The target was a bacterial DUF6876 domain-containing protein.

Target sequence: MKGHKMHLEIQDLSQFTGTQYWYKNSLFPGYTYTDGVKYVATQANAYWLMDAILSHQLIPKVKRELFQQWTLTLTENSAAVLVCDDGNDNVVMQIHIAFTDFPLSEIKMYLTNKVLLLPSEY

Starting nanobody (VHH), numbered sequentially along the chain: QVQLVESGGGVVQPGRSLRLSCAASGSTSSIAIVGWYRQAPGKQRELVASIMTGSVHPNYADSVKGRFTISRDNSKNTMYLQMNSLKPEDTAVYYCYARVLTEDNEYVYRQYIYWGQGTQVTVSS

The predicted pose of the binder on its target:
């Protein structure tokens, strides 16, 4: 590795109040993501998080939620929990992540109308 | 190209209601997000309400939740902001805006932001 790794701090996310581009996801056609999501994915080596969120759209109870809030929360022993709720505190799905080096203790993303975005970009 | 024209601003007493309209024309089929910002005297411009085309979940600033409602009439390419229980703090120039997508290449869409010219809302006794 080039000695350059994950450089993501919570204050870096507040700069994303909108997006210049909507990036097409090649693995999940029809889905896009914003500048803020791309920044998180590249800076935290976290395209796996996007893949996890989008792969769960194959599950009917998740897919039918027109607005989804996805929250990754780090737990002990380098584990994490990834939770989908409907934006009204009703949990739709919870996924255990056995190991992650994600650099923030928590991050939230919205998925609506097949666009994955940061809350500050909505 | 998208043009946005606001209407419905005015002077009202506290506790009253106004409905703002934003008519869109031009290449409207590529509009992805529409909404309203406002700028009060001496303050920074702030988001009031927005909604993604095709979404049923609007986004509202905390200061207006429960009082303001964004809606749209797709047959007229018009968006509305219903403002109830107006307070002096709601006094501002209100701008409608649209985020429009243009395919840049096979990998991305470029987003452009179009703004209306603004409509004044004044809440005072």
């Amino acid at each position: 590795m080039k000695g350059h790794k994950m450089h993501l701090e919570i204050q870096d996310l507040s700069q994303f109040t909108g997006t210049q581009y909507w990036y097409k996801n090649s693995l999940f056609p029809g889905y896009t993501y914003t500048d803020g999501v791309k920044y998180v994915a590249t800076q935290a080596n976290a395209y796996w998080l996007m893949d996890a969120i989008l792969s769960h759209q194959l599950i009917p109870k998740v897919k039918r939620e027109l607005f989804q809030q996805w929250t990754l929360t780090l737990t002990e022993n380098s584990a994490a929990v990834l939770v989908c709720d409907d934006g009204n505190d009703n949990v739709v799905m919870q996924i255990h992540i056995a190991f992650t080096d994600f650099p923030l203790s928590e991050i939230k993303m919205y998925l609506t109308n097949k666009v994955l975005l940061l809350p500050s970009e909505y | 190209q998208v043009q946005l024209v606001e209407s419905g601003g005015g002077v009202v007493q506290p506790g009253r209601s106004l409905r703002l309209s934003c008519a869109a024309s031009g290449s409207t089929s590529s509009i992805a997000i529409v909404g309203w910002y406002r700028q009060a005297p001496g303050k920074q411009r702030e988001l009031v309400a927005s909604i993604m085309t095709g979404s049923v979940h609007p986004n509202y600033a905390d200061s207006v939740k429960g009082r303001f409602t964004i809606s749209r009439d797709n047959s007229k390419n018009t968006m509305y902001l219903q403002m109830n229980s107006l307070k002096p703090e709601d006094t501002a120039v209100y701008y409608c805006y649209a985020r429009v997508l243009t395919e840049d290449n096979e990998y991305v869409y470029r987003q452009y932001i179009y703004w209306g010219q603004g409509t004044q809302v004044t809440v005072s006794s």

All structures and outcomes here are model predictions, and none has been tested experimentally.

The first candidate combined Leu101Ile and Val108Leu in the binder's CDR3. Leu101 had rested against target Trp22, and Val108 against target Tyr21 and Tyr23. Think of this pair as a large downgrade to predicted binding. No reliable pose emerged, and the starting design remained the baseline. Both swaps conserved hydrophobicity, so shape may have been the problem, though neither was tested alone.

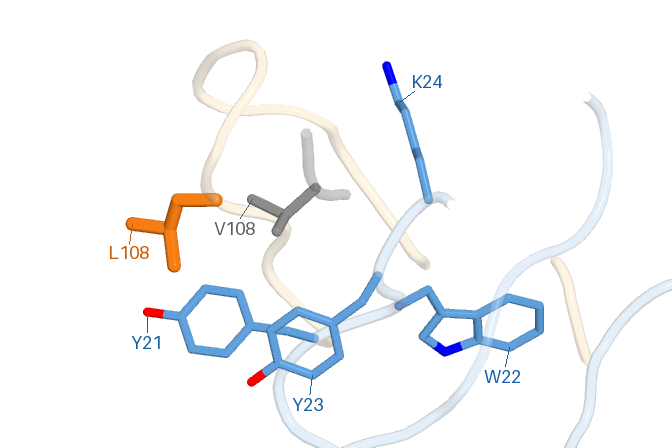
Val108Leu overlaid on the baseline pose near target Tyr21 to Lys24, with the old side chain gray, the new one orange and target residues blue. Dashes in these pictures mark polar contacts in a single prediction; the text goes by what most predictions agree on, which may be fewer bonds.

Candidate 2 replaced the same valine, beside target Tyr21 and Tyr23, through Val108Glu. Computationally, this binder bound favorably compared with the baseline, and took its place. Glu108 still lay against both tyrosines, while binder Arg99 gained a hydrogen bond to the backbone of target Glu121. Glutamate's methylene groups can pack against rings while its charge stays exposed, and the gain may have come partly through the Arg99 bond.

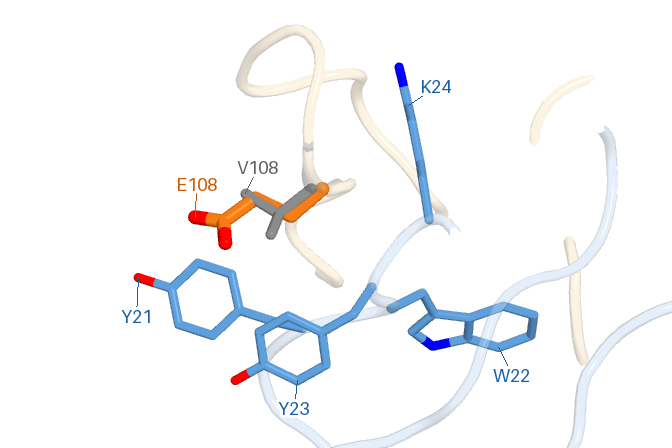
Val108Glu with target Tyr21, Trp22, Tyr23 and Lys24.

Candidate 3 carried Ile51Leu in CDR2 with Tyr109Arg and Arg110Leu in CDR3. Ile51 had only grazed target Tyr122. Tyr109 had paired backbone to backbone with target Trp22 and packed against Trp22, Lys24 and Thr32, while Arg110 had leaned on target Tyr21 and hydrogen bonded to it. As far as predicted binding went, the trio was strongly detrimental, and it was dropped. The model found no convincing complex. Plausible causes included losing the ring at 109, placing a positive charge near Lys24 and removing the hydrogen-bonding side chain at 110.

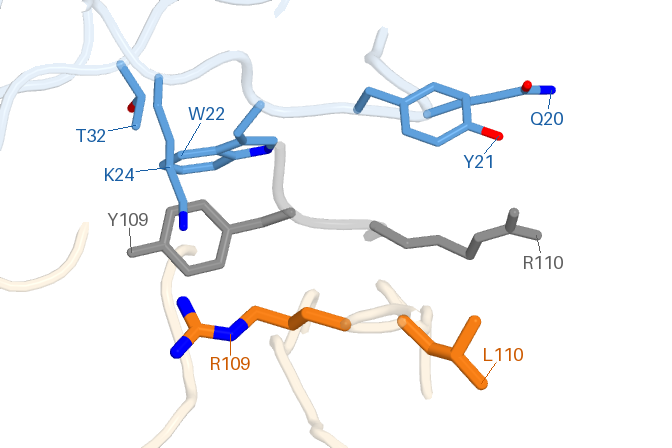
Tyr109Arg and Arg110Leu overlaid on the baseline pose, with target Gln20, Tyr21, Trp22, Lys24 and Thr32.

Candidate 4 introduced Glu108Trp, where the binder's glutamate lay across target Tyr21 and Tyr23. Think of this mutation as an upgrade to modelled binding, and it entered the baseline. Trp108 touched the same tyrosines. They project from one face of a target strand, and a broad indole ring probably covered them better than a flexible, charged chain.

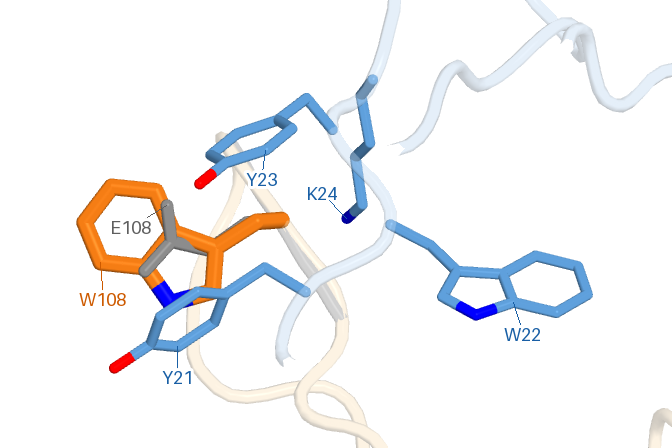
Glu108Trp with target Tyr21, Trp22, Tyr23 and Lys24.

Candidate 5 paired Leu101Phe with Tyr107Leu in CDR3. Leu101 had packed against target Trp22, and Tyr107 had bonded to target Lys24 through their backbones. Computationally, this binder bound very unfavorably compared with the baseline, which stood. Leu107 kept the backbone bond, and Phe101 touched target Thr19 and Tyr21 as well as Trp22. However, the pose shifted, and binder Met52 lost its packing with target Val115 and Leu117 and its bond to Tyr122. The larger ring may have levered CDR2 out of position, although the pairing left the cause uncertain. New contacts in one loop can come at another loop's expense.

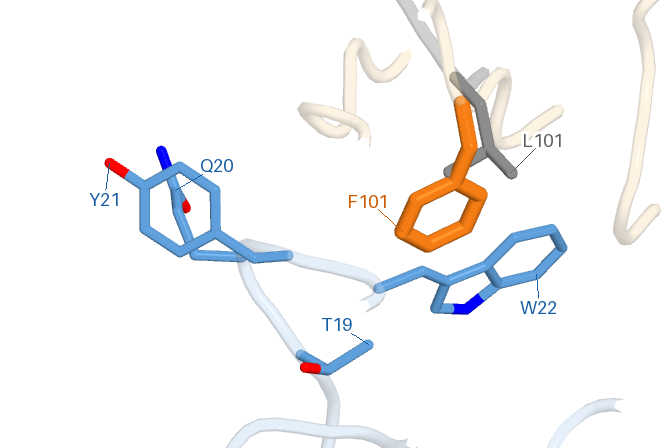
Leu101Phe with target Thr19, Gln20, Tyr21 and Trp22.

Candidate 6 brought together Val56Thr in CDR2 and Gln111Glu in CDR3. Val56 had touched target Leu66. Gln111 had packed against target Thr19, hydrogen bonded to its backbone and to Trp22, and paired backbones with Gln20. As far as predicted binding went, the pair was beneficial, and both mutations were carried forward. Thr56 stayed against Leu66, and Glu111 kept everything except the bond to the Thr19 backbone. A carboxylate might accept a stronger hydrogen bond from Trp22, but the contacts did not explain the gain or assign it to either mutation.

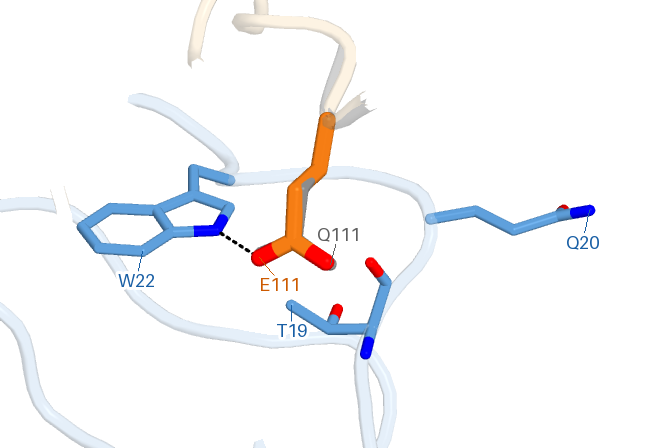
Gln111Glu with target Thr19, Gln20 and Trp22.

Candidate 7 contained Thr53Val and Pro58Arg in CDR2 and Tyr107Asp in CDR3. The backbone of Thr53 had bonded to target Asn113, Pro58 had brushed target Tyr122, and Tyr107 had paired backbones with target Lys24. Think of this set as an upgrade to computed binding, and it became the baseline. Val53 and Asp107 preserved the backbone bonds, while Arg58 made no lasting target contact. Binder His57 gained packing against target Tyr122 and lost it against Gly87. Replacing the neighboring proline may have let His57 settle differently, though no single mutation could be credited.

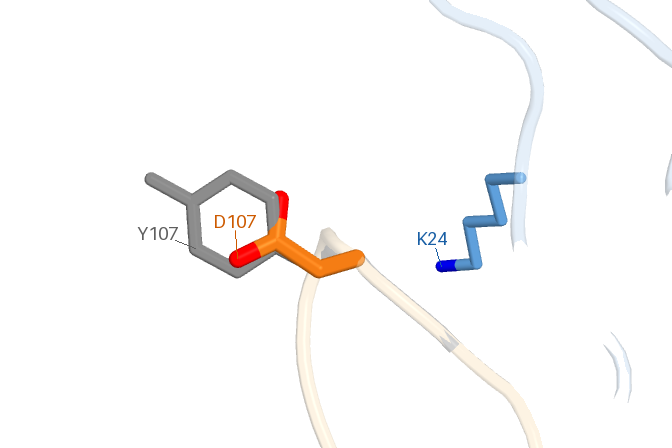
Tyr107Asp with target Lys24.

Candidate 8 tested Arg99Tyr in CDR3, where the arginine had hydrogen bonded to the backbone of target Glu121. Computationally, this binder bound far less favorably than the baseline and was set aside. No dependable pose was found. A rigid, neutral ring probably could not reproduce arginine's reach and charge near the target's acidic C-terminus.

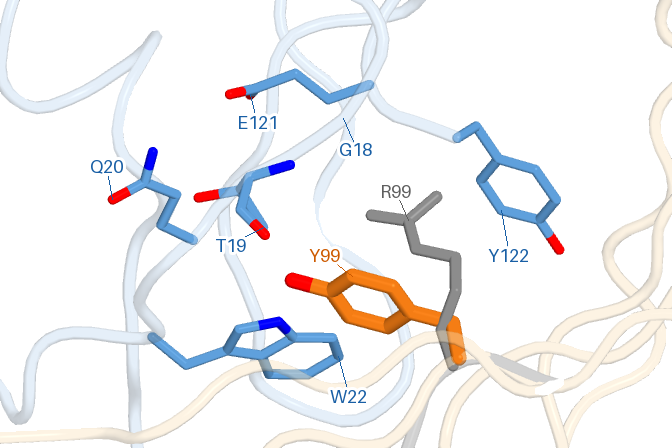
Arg99Tyr overlaid on the baseline pose, with target Gly18, Thr19, Gln20, Trp22, Glu121 and Tyr122.

Candidate 9 changed adjacent CDR2 residues with Val53Leu and Gly54Val. Val53 had made a backbone hydrogen bond to target Asn113, which Gly54 only skimmed. As far as modelled binding went, these mutations were highly detrimental, and neither was kept. The complex could not be placed with confidence. Glycine permits backbone angles that valine resists, so the loop may have been distorted, though added bulk at either position could also have interfered.

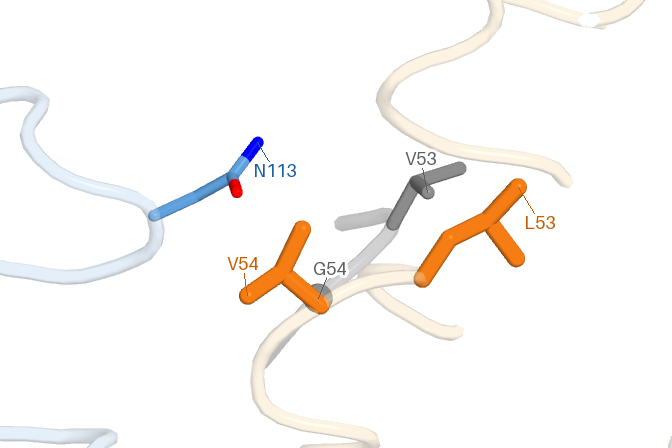
Val53Leu and Gly54Val with target Asn113.

Candidate 10 combined Tyr109His and Glu111Asp in CDR3. Tyr109 had paired backbones with target Trp22 and packed against Trp22, Lys24 and Thr32. Glu111 had touched target Thr19, paired backbones with Gln20 and hydrogen bonded to Trp22. Think of the combination as a major downgrade to predicted binding, which left the baseline unchanged. No credible pose resulted. Histidine offers a smaller, more polar ring and aspartate a shorter reach, so either might have weakened the hold on Trp22.

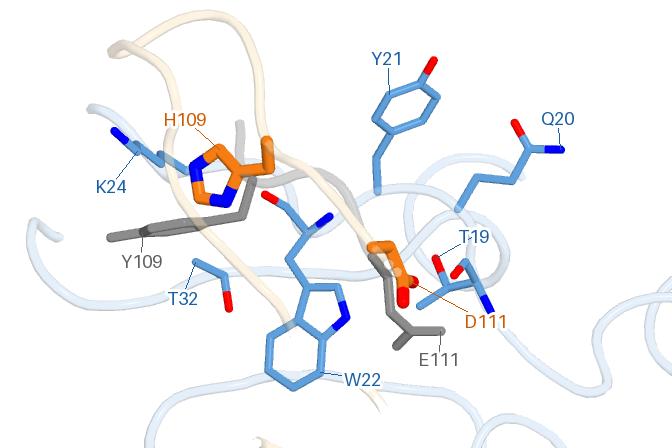
Tyr109His and Glu111Asp overlaid on the baseline pose, with target Thr19 to Trp22, Lys24 and Thr32.

Candidate 11 joined Met52Asn in CDR2 with Arg99Leu in CDR3. Met52 had nestled among target Thr112, Asn113, Val115, Leu117 and Tyr122, with a backbone hydrogen bond to Tyr122, and Arg99 had bonded to the backbone of target Glu121. Computationally, this binder bound much less favorably than the baseline and was discarded. It adopted a different pose, with Asn52 against target Leu27 and Phe28 and bonded to the Leu27 backbone, and Leu99 against target Asp51 and Ala52. Removing a hydrophobic anchor and a polar one together probably left too little to hold the original site.

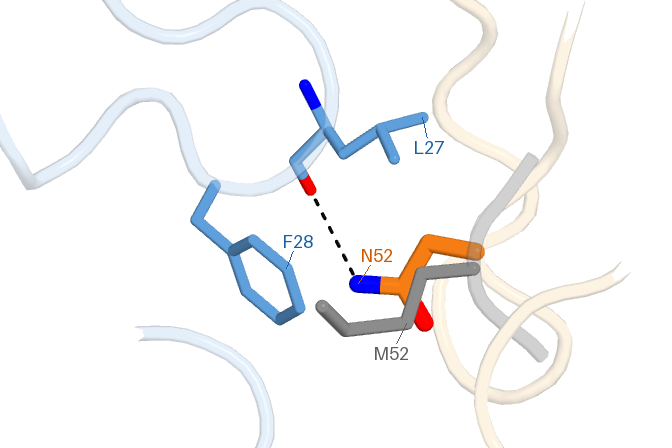
Met52Asn with target Leu27 and Phe28, the old binder overlaid on the new pose.

Candidate 12 made the CDR3 mutation Asp107Trp, at a residue whose backbone had paired with that of target Lys24. As far as predicted binding went, it was neutral, and Asp107 stayed. Trp107 made the same backbone bond and added nothing. Such different side chains performing alike suggested that this position worked mainly through its main chain.

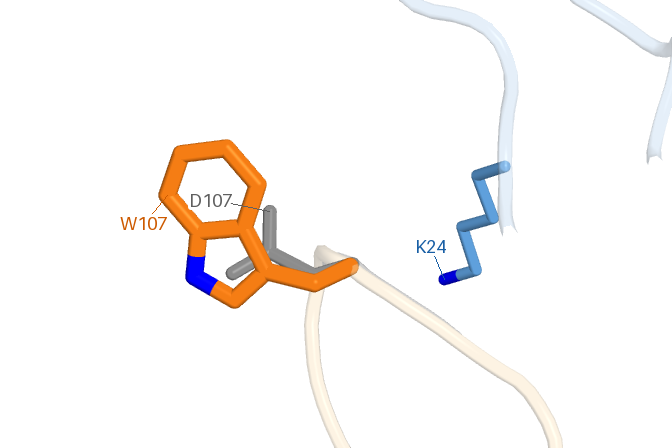
Asp107Trp with target Lys24.

Candidate 13 returned to the binder arginine that bonded to the backbone of target Glu121, with Arg99Asn. Think of this mutation as a steep downgrade to expected binding, and Arg99 was retained. The model could not settle on a pose. Asparagine can donate hydrogen bonds, but it is short and uncharged. Together with the tyrosine and leucine variants, this suggested a need for arginine's length, its charge or both.

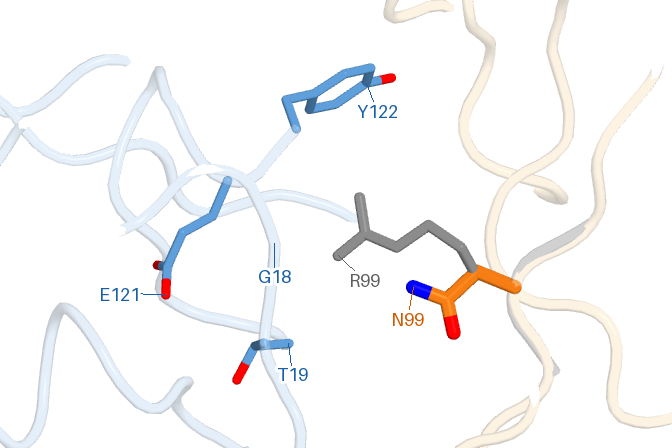
Arg99Asn overlaid on the baseline pose, with target Gly18, Thr19, Glu121 and Tyr122.

Candidate 14 applied Trp108Phe to the CDR3 ring covering target Tyr21 and Tyr23. Computationally, this binder bound comparably to the baseline, which was kept. Phe108 touched both tyrosines, although binder Glu103 no longer packed against target Lys24. A single ring apparently supplied enough surface.

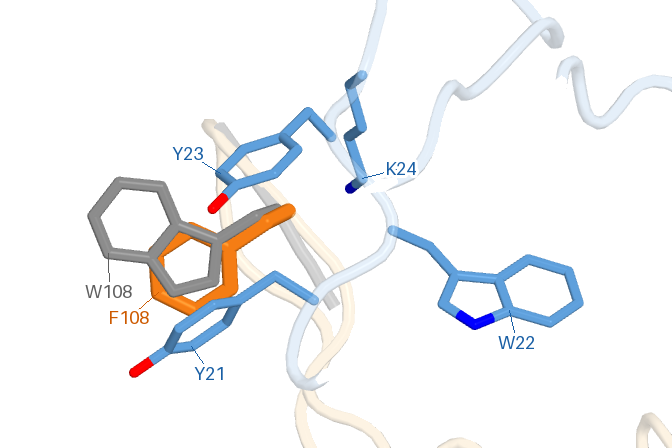
Trp108Phe with target Tyr21, Trp22, Tyr23 and Lys24.

Candidate 15 tried Trp108Tyr at that same contact with target Tyr21 and Tyr23. As far as computed binding went, the mutation was neutral, so Trp108 remained. Tyr108 preserved the packing. Binder Glu103 lost its packing and salt bridge with target Lys24, while binder Asp104 formed a salt bridge to that lysine instead. The aromatics seemed interchangeable at 108, and one acidic residue apparently could stand in for its neighbor.

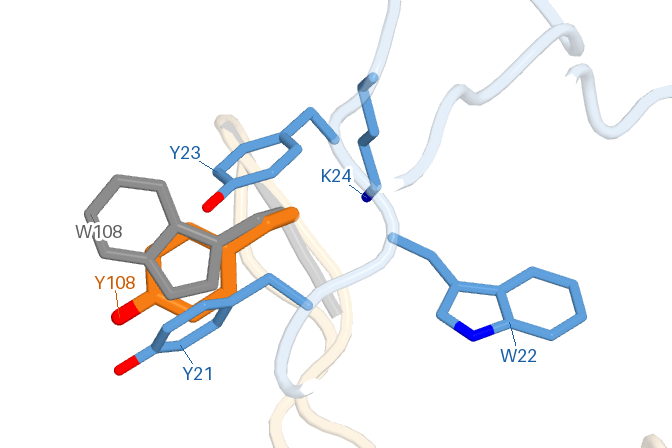
Trp108Tyr with target Tyr21, Trp22, Tyr23 and Lys24.

Candidate 16 used Tyr109Phe to remove the hydroxyl from the CDR3 residue that packed against target Trp22, Lys24 and Thr32 and paired backbones with Trp22. Think of it as a neutral mutation for predicted binding, and the baseline kept Tyr109. Phe109 reproduced all these contacts, which implied that the ring mattered more than the hydroxyl.

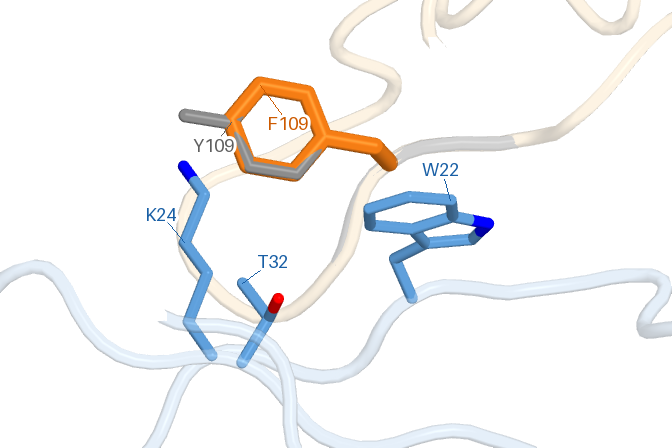
Tyr109Phe with target Trp22, Lys24 and Thr32.

The best design overall was candidate 7, carrying Thr53Val, Val56Thr, Pro58Arg, Tyr107Asp, Val108Trp and Gln111Glu. It was predicted to bind far better than the starting nanobody, with a confidently modelled interface.

Its sequence: QVQLVESGGGVVQPGRSLRLSCAASGSTSSIAIVGWYRQAPGKQRELVASIMVGSTHRNYADSVKGRFTISRDNSKNTMYLQMNSLKPEDTAVYYCYARVLTEDNEDWYREYIYWGQGTQVTVSS

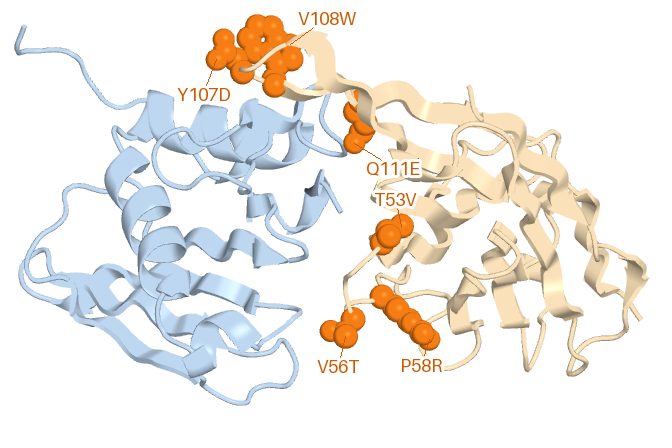
The whole final complex, with the target pale blue, the binder pale orange and side chains that differ from the start as orange spheres.

The predictions favored a binder that held two parts of this target. Along target Thr19 to Lys24, CDR3 paired its backbone through positions 107, 109 and 111. The side chain at 107 could vary widely, whereas 108 did best as an aromatic over target Tyr21 and Tyr23. Around target Trp22, the favored binder residues were leucine at 101, tyrosine or phenylalanine at 109, and glutamate at 111, with glutamine also workable there. Binder Arg110 engaged target Tyr21, and an acidic residue at 103 or 104 met target Lys24.

Toward the target's C-terminus, the predictions favored the hydrophobic binder Met52 against Val115, Leu117 and Tyr122, binder His57 against Phe67 and Tyr122, and binder Arg99 reaching the Glu121 backbone. Valine at 53 and glycine at 54 suited the loop beside target Asn113.

The clearest thing to avoid was replacing Arg99. The predictions also argued against reshaping Leu101, making 52 polar, enlarging 53 and 54, giving up the six-membered ring at 109, putting leucine at 110 or shortening 111, although each of those was tried only alongside other mutations.